# Side-chain requirements of a minibinder against an Entamoeba TLDc protein

The target was a TLDc domain-containing protein from Entamoeba, and the sequence used may represent a single domain of it.

Target sequence: MGGTNSKVQPQKKEVITIEQSEVLKSYKKWLVEWSSMSKGEIIYDSNTDSKLAKEFYSITFNKPNLYFITIDEMGNSFGAYFAKPVDKMDSWIYDEKNFIFVLNSNNRFSEPIKWNAKVGEQGGIRFYDKDINKLFEVGNGEFWGGMRFGMMELIILI

Starting minibinder, 91 residues: MTEKEEAEIKIKAAKRILSKYSGAKKDDFNLLKFLRMLEIPEIRELGEKIISEGKEAGKSDEEIVEALENNEEFRELVIKFAKSDDSDEED

Folding the sequences together gives this model.
Amino acid sequence: MGGTNSKVQPQKKEVITIEQSEVLKSYKKWLVEWSSMSKGEIIYDSNTDSKLAKEFYSITFNKPNLYFITIDEMGNSFGAYFAKPVDKMDSWIYDEKNFIFVLNSNNRFSEPIKWNAKVGEQGGIRFYDKDINKLFEVGNGEFWGGMRFGMMELIILI
Amino acid sequence: MTEKEEAEIKIKAAKRILSKYSGAKKDDFNLLKFLRMLEIPEIRELGEKIISEGKEAGKSDEEIVEALENNEEFRELVIKFAKSDDSDEED
Repeated sequence: MGGTNSKVQPQKKEVITIEQSEVLKSYKKWLVEWSSMSKGEIIYDSNTDSKLAKEFYSITFNKPNLYFITIDEMGNSFGAYFAKPVDKMDSWIYDEKNFIFVLNSNNRFSEPIKWNAKVGEQGGIRFYDKDINKLFEVGNGEFWGGMRFGMMELIILI
Repeated sequence: MTEKEEAEIKIKAAKRILSKYSGAKKDDFNLLKFLRMLEIPEIRELGEKIISEGKEAGKSDEEIVEALENNEEFRELVIKFAKSDDSDEED
């Protein structure tokens, strides 16, 4: 019998697309339109990937054109987009193309909404190398907030 | 007036109310808190009513923000929300 086919192939890293996400697939239109450069690939999902900060940074560091998307326990989905890569830890990265947004608001809004960074109030993001209470922090004139692993799902989309 | 413009009005009013109540500028009013605030029907309905009345009266956005901020019922609802939400905030 031809047993030479028992060699296990290296486990492939499957590309996960926005269409495969039950929570994001219906929002592809807006996410593509807003960034114009989105690939529609999910590169991190806190529900399936490591919740170690260093693993999160290894996947996201130095990559441009990222959506940082949070889904809370009620299903609200919201986040921020940065065109510039985060290429320094513990430093604010300014990005004039930054915006924040809401996707699913559980019908509080009839459709997704985004807010661009205001002139003179630079939209920024900061990764925290050693702060166990913050993974990253986003500032955008009208809204400000830090994120950490917890009850909310964190998805990074490129 | 779009939903985005109405949201901006509600956000400004809420931030002014909470700043005066706490006696300090709060840098932690974020999208999650705003979405949670809007889950309270009384806040949502009263906010929509005051905005609608302001638009019918030809008031500017700033005048409508002031109407929300100065409405005692709206203030009390926002402050009540902030008290109940303090222990549930996520970083």

The target site combined hydrophobic strand residues (F78, V102, I113 and W115) with two loops, one bearing R108, F109 and S110, the other E142 and F143. Target D72, M74 and N76 formed a more polar patch. The binder met this surface mainly through its first two helices.

All structures and binding effects described here were estimated by computation, and only experiments could confirm them. Each candidate introduced several replacements into the binder and was compared with the best design so far.

## The two contact helices

The first candidate combined K4P, D27F and E39A. Binder K4 had lain against target I113 and W115 and hydrogen-bonded to the K114 backbone, E39 had bonded to target N76, and D27 had no stable partner. The result was a predicted loss. Of those contacts only the one with I113 survived, and binder E8 lost its bond to W115. Proline may have distorted helix 1, although removing the polar group at position 39 could also have mattered.

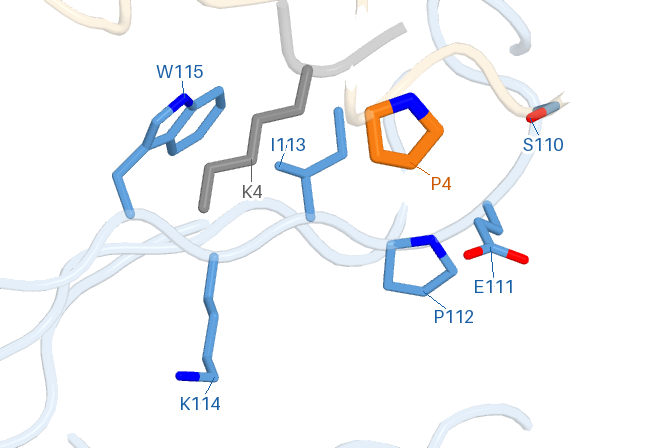
K4P beside target I113, K114 and W115, with the old side chain gray, the new one orange and target residues blue. In every panel, a dashed line is a polar contact in that particular model; the description keeps to bonds found in a majority of the models.

K4Q came with E76K, away from the interface, and D91N, where aspartate had contacted target R148. Predicted binding was essentially unchanged, and the starting design was retained. Glutamine reproduced the lysine's contacts while N91 let go of R148, suggesting that neither the charge at position 4 nor the terminal contact was essential.

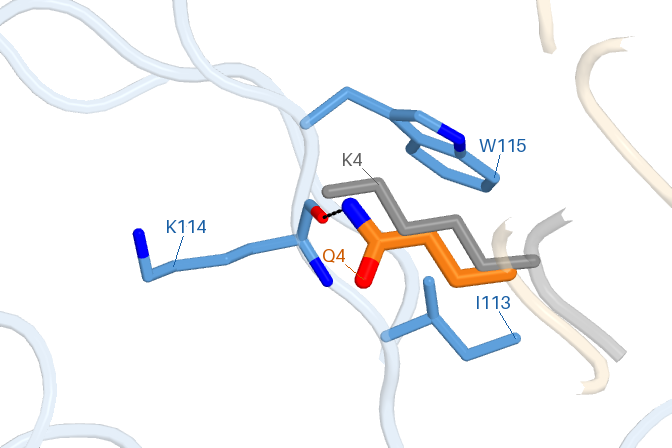
K4Q with target I113, K114 and W115.

F29G and N30H altered loop residues that grazed target W144, while L35I altered a leucine seated on target N76, F78 and V102. By the model, this candidate was much less likely to bind, and it could not be placed reliably. A β-branched residue may have fitted that seat poorly, or glycine may have loosened the loop.

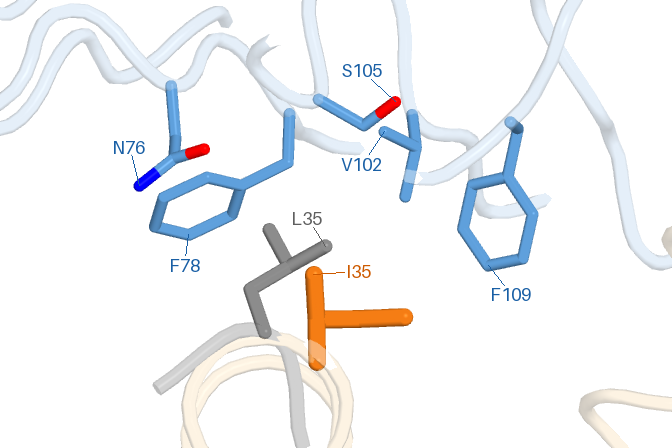
L35I, overlaid on the earlier pose, near target N76, F78 and V102.

I11G and F34D replaced the residues lying against target F143 and F109, respectively. A large predicted loss followed, with no dependable binding mode. Both aromatic rings were deprived of a hydrophobic partner, and the binder's helices may also have been destabilized.

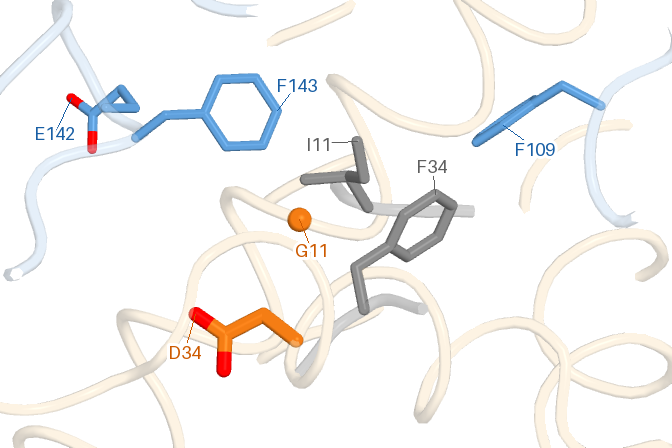
I11G and F34D with target F109 and F143.

## Helix 2 and the target's R108 loop

L32G removed a side chain touching target D72, F78 and M152, and L38I changed a residue that rested on target R108 and F109 and bonded to R108 through its backbone. The pair gave a predicted gain and was carried forward. I38 kept the packing without the bond, G32 only brushed F78, and new packing joined binder K15 to target E142 and F143, and binder R36 to target M74. Less bulk at position 32 may have let the binder settle differently, but neither replacement was tested alone.

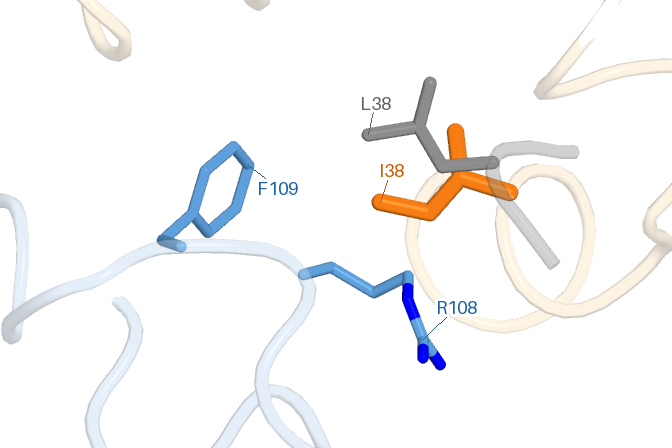
L38I against target R108 and F109.

Next came F34L and E39T. F34 had touched target F109, while E39 by now contacted target M74, bonded to N106 and formed a salt bridge with R108. The model rated this candidate much less likely to bind. T39 bonded to R108, but L34 made no lasting contact, and binder E8 and L31 lost interactions with target W115. The smaller side chains apparently disturbed the fit beyond their own positions.

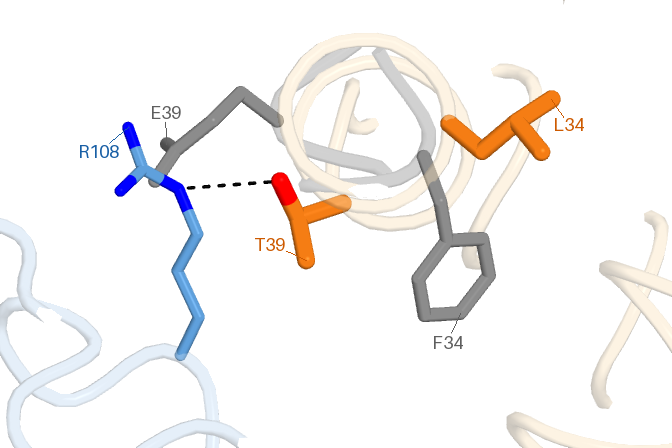
E39T and F34L near target R108, with the old binder overlaid on the new pose.

E3K and R44E reversed two charges. E3 had lain against target F109 and bonded to both the side chain and backbone of S110, and R44 had touched the like-charged target R108. The outcome was a predicted loss. K3 kept only F109, and E44 found no stable partner. Loss of the S110 bonds was a plausible cause, since the lysine ammonium group cannot accept hydrogen bonds.

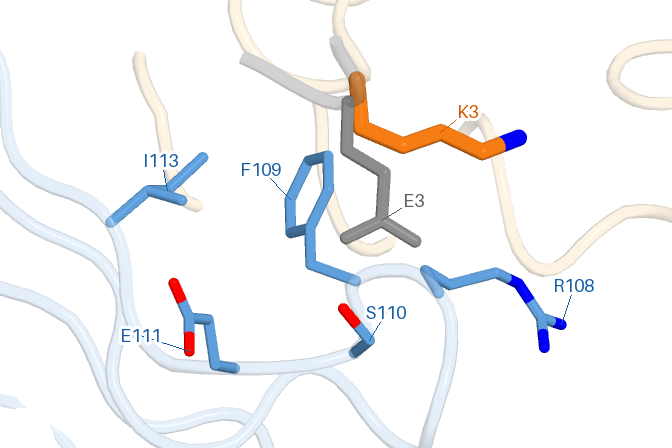
E3K beside target F109 and S110.

E3D shortened the same S110 partner, alongside F29H and E90P at loop positions marginally touching target W144 and G145, and R148, respectively. The predicted loss was large, and no reliable complex emerged. With no contacts to inspect, the cause remained unresolved.

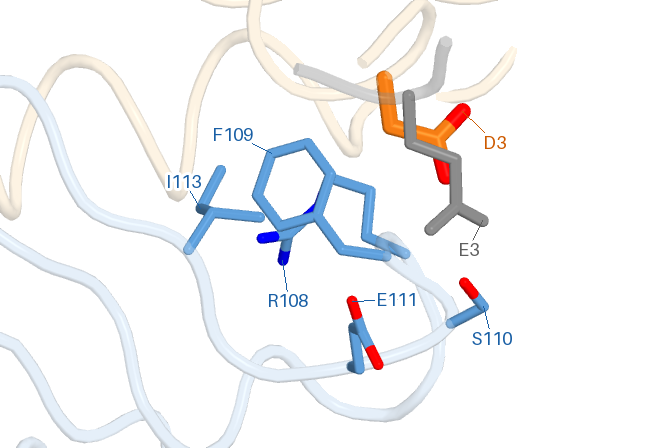
E3D near target F109, S110 and E111.

G32N added a side chain near target F78, and R36E replaced the arginine resting on target M74. Binding became much less likely by the model. N32 lay against F78, whereas E36 disengaged. Repulsion from nearby target D72, or the cost of burying an amide against a phenyl ring, could have been responsible.

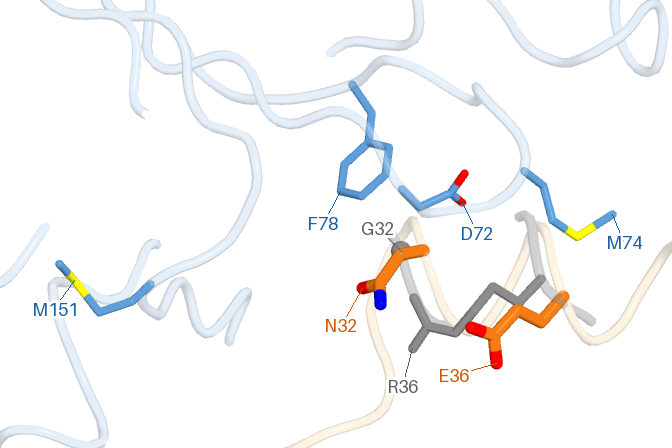
G32N and R36E with target D72, M74 and F78.

## The polar patch and the target's F143 loop

I11F, D27G and E39Q changed, in turn, the partner of target F143, a loop residue without stable contacts, and the glutamate bridging to target R108. This candidate produced a predicted gain and became the best design so far. Q39 packed against target M74, N106 and R108 and bonded to N76, N106 and the S105 backbone. F11 stayed on F143, G27 skimmed the same target loop, and binder R36 gained a salt bridge with target D72. An amide both donates and accepts hydrogen bonds, which probably suited the polar patch, although its contribution was not isolated.

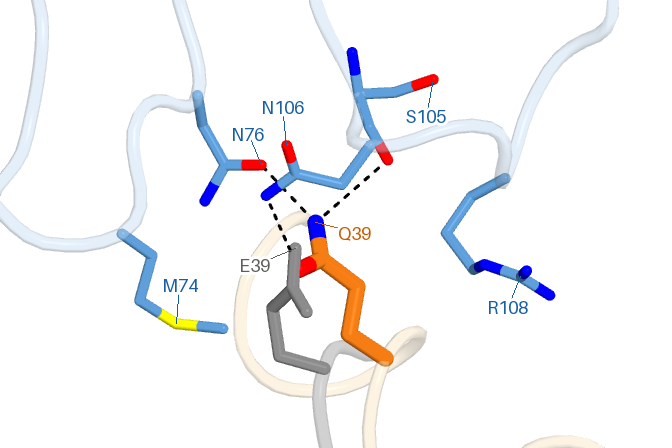
E39Q among target M74, N76, S105, N106 and R108.

K26L and L31G replaced a lysine touching target G141 and a leucine covering target F78 and V102. By the model, the candidate was less likely to bind. Neither new residue held a contact, and uncovering the hydrophobic strand surface was a likely cost.

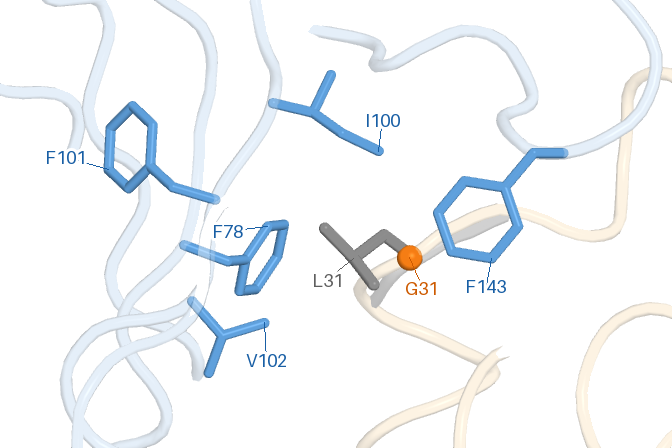
L31G over target F78 and V102.

E3Y, K15H and K26T affected the bonds to target S110, a bond to the target E142 backbone and the contact with target G141, respectively. Together they brought a large predicted loss. Y3 touched S110 without bonding, H15 lost contact, and T26 moved to target W144. Helix 1 had probably lost two useful polar anchors.

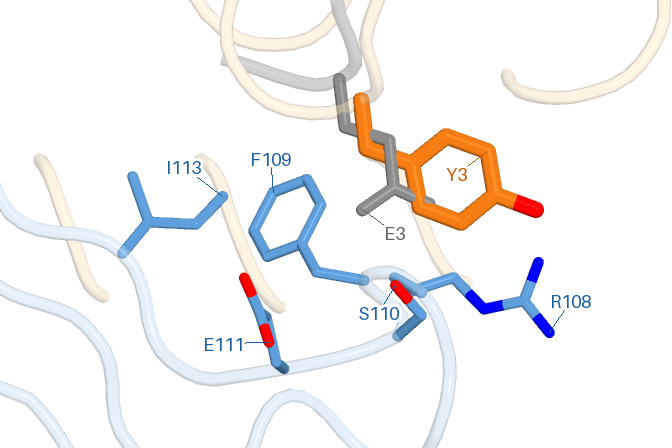
E3Y beside target F109 and S110.

K15Q again changed the partner of target E142, and R36I replaced the arginine engaging target D72 and M74. The candidate was far less likely to bind by the model, which found no convincing placement. Isoleucine cannot form a salt bridge, and the shorter glutamine may have failed to reach the E142 backbone.

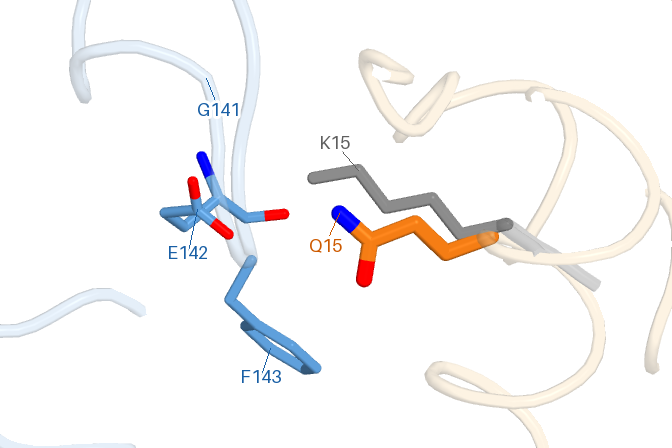
K15Q, overlaid on the earlier pose, near target E142 and F143.

N30L and G32Y altered residues in faint contact with target G145 and G146, and with F78, respectively. This was a large predicted loss, and the bound arrangement was uncertain. Tyrosine may have crowded F78, though leucine had fitted there in the starting design and N30L could have contributed.

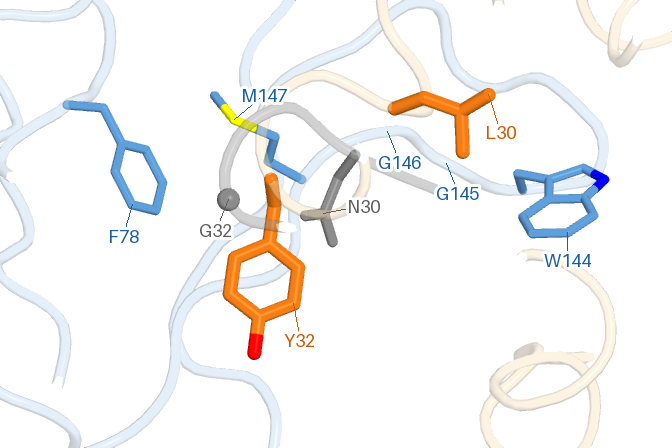
G32Y and N30L with target F78, G145 and G146.

## Helix 1 and its aromatic partners

F11L reduced the side chain on target F143, while K15A removed the amine near the target E142 backbone. A predicted loss resulted. L11 still met F143 but A15 held no contact, pointing to the lysine's lost hydrogen bond as the likelier cause.

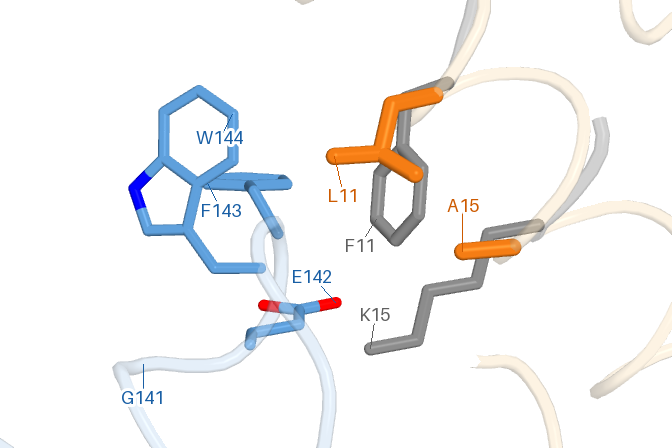
F11L and K15A beside target E142 and F143.

F11L was then paired with E3D, changing the partners of target F143 and S110. By the model, binding was about as likely as before, and neither replacement was kept. L11 retained F143, and D3 preserved both S110 bonds. This tolerance suggested that the earlier losses involving F11L or E3D owed more to the accompanying replacements, although E3D had been tried in a different background.

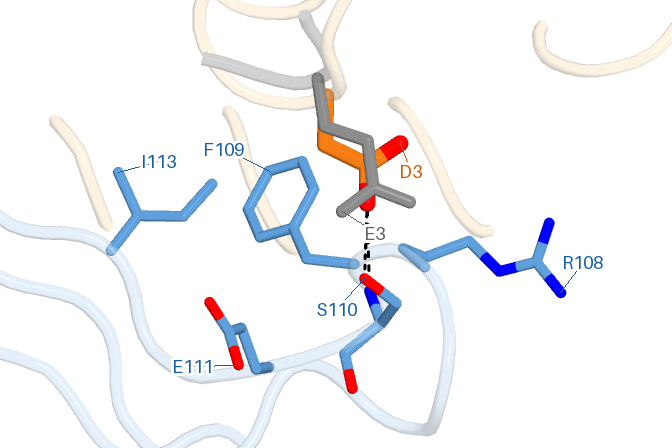
E3D with target F109 and S110.

Another candidate joined F11L, at the target F143 contact, to F34Y and R44V. F34 by then only grazed target F109, and R44 lay against target R108. The combination was a predicted loss. L11 and Y34 made much the same contacts as their predecessors, but V44 scarcely reached R108, binder I38 left F109, and Q39 lost its bond to target N106. Since L11 had been tolerated, the other replacements probably unsettled helix 2.

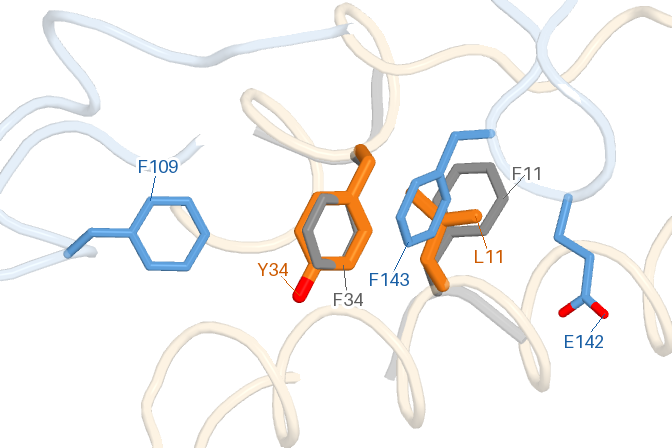
F11L and F34Y with target F109 and F143.

E3V, K4L and R44E replaced the residues bonded to target S110 and the K114 backbone, together with the neighbor of target R108. The model made this candidate much less likely to bind. V3 and L4 touched target F109 and W115, respectively, but formed no hydrogen bonds. E44 gained a salt bridge with R108, which apparently could not compensate.

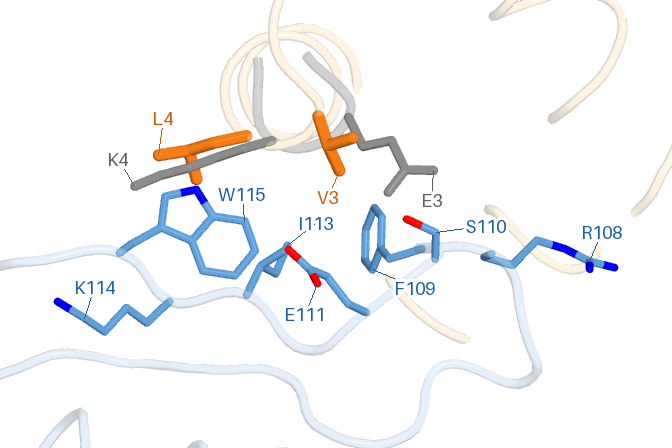
E3V and K4L near target F109, S110, K114 and W115.

## The interface as a whole

The best design overall carried I11F, D27G, L32G, L38I and E39Q. It represented a large predicted gain over the start, and its interface was modelled with confidence.

Final sequence: MTEKEEAEIKFKAAKRILSKYSGAKKGDFNLGKFLRMIQIPEIRELGEKIISEGKEAGKSDEEIVEALENNEEFRELVIKFAKSDDSDEED

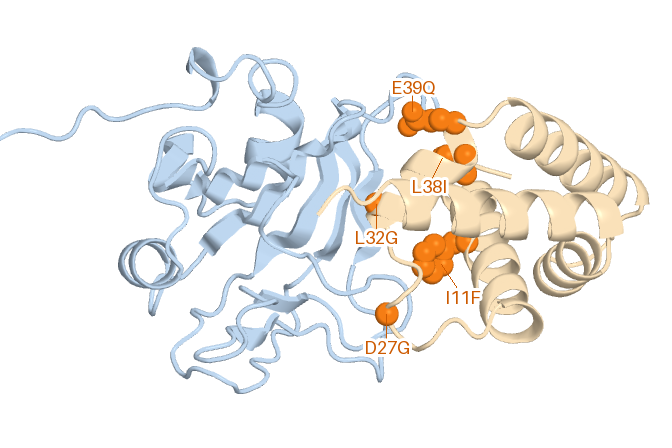
The final complex, with the target pale blue, the binder pale orange and side chains that differ from the start as orange spheres.

On helix 1, the predictions favored a hydrogen-bond acceptor at position 3 (glutamate or aspartate) for target S110, a long polar residue at 4 (lysine or glutamine) for the target K114 backbone, and lysine at 15 for the target E142 backbone. Between them, binder A7 and E8 met target F109 and W115, and a sizeable hydrophobic residue at 11 covered target F143.

On helix 2, they favored leucines at 31 and 35 over target F78 and V102, glycine at 32 together with isoleucine at 38, phenylalanine at 34, arginine at 36 for target D72, and glutamine at 39 for target N76, S105 and N106.

The predictions disfavored candidates that stripped hydrogen bonds from helix 1, put glycine at 11 or 31, or replaced F34 or R36. An acid at 44, opposite target R108, did not rescue candidates lacking the S110 bonds. Because replacements were always made in groups, these preferences for individual positions remained inferences.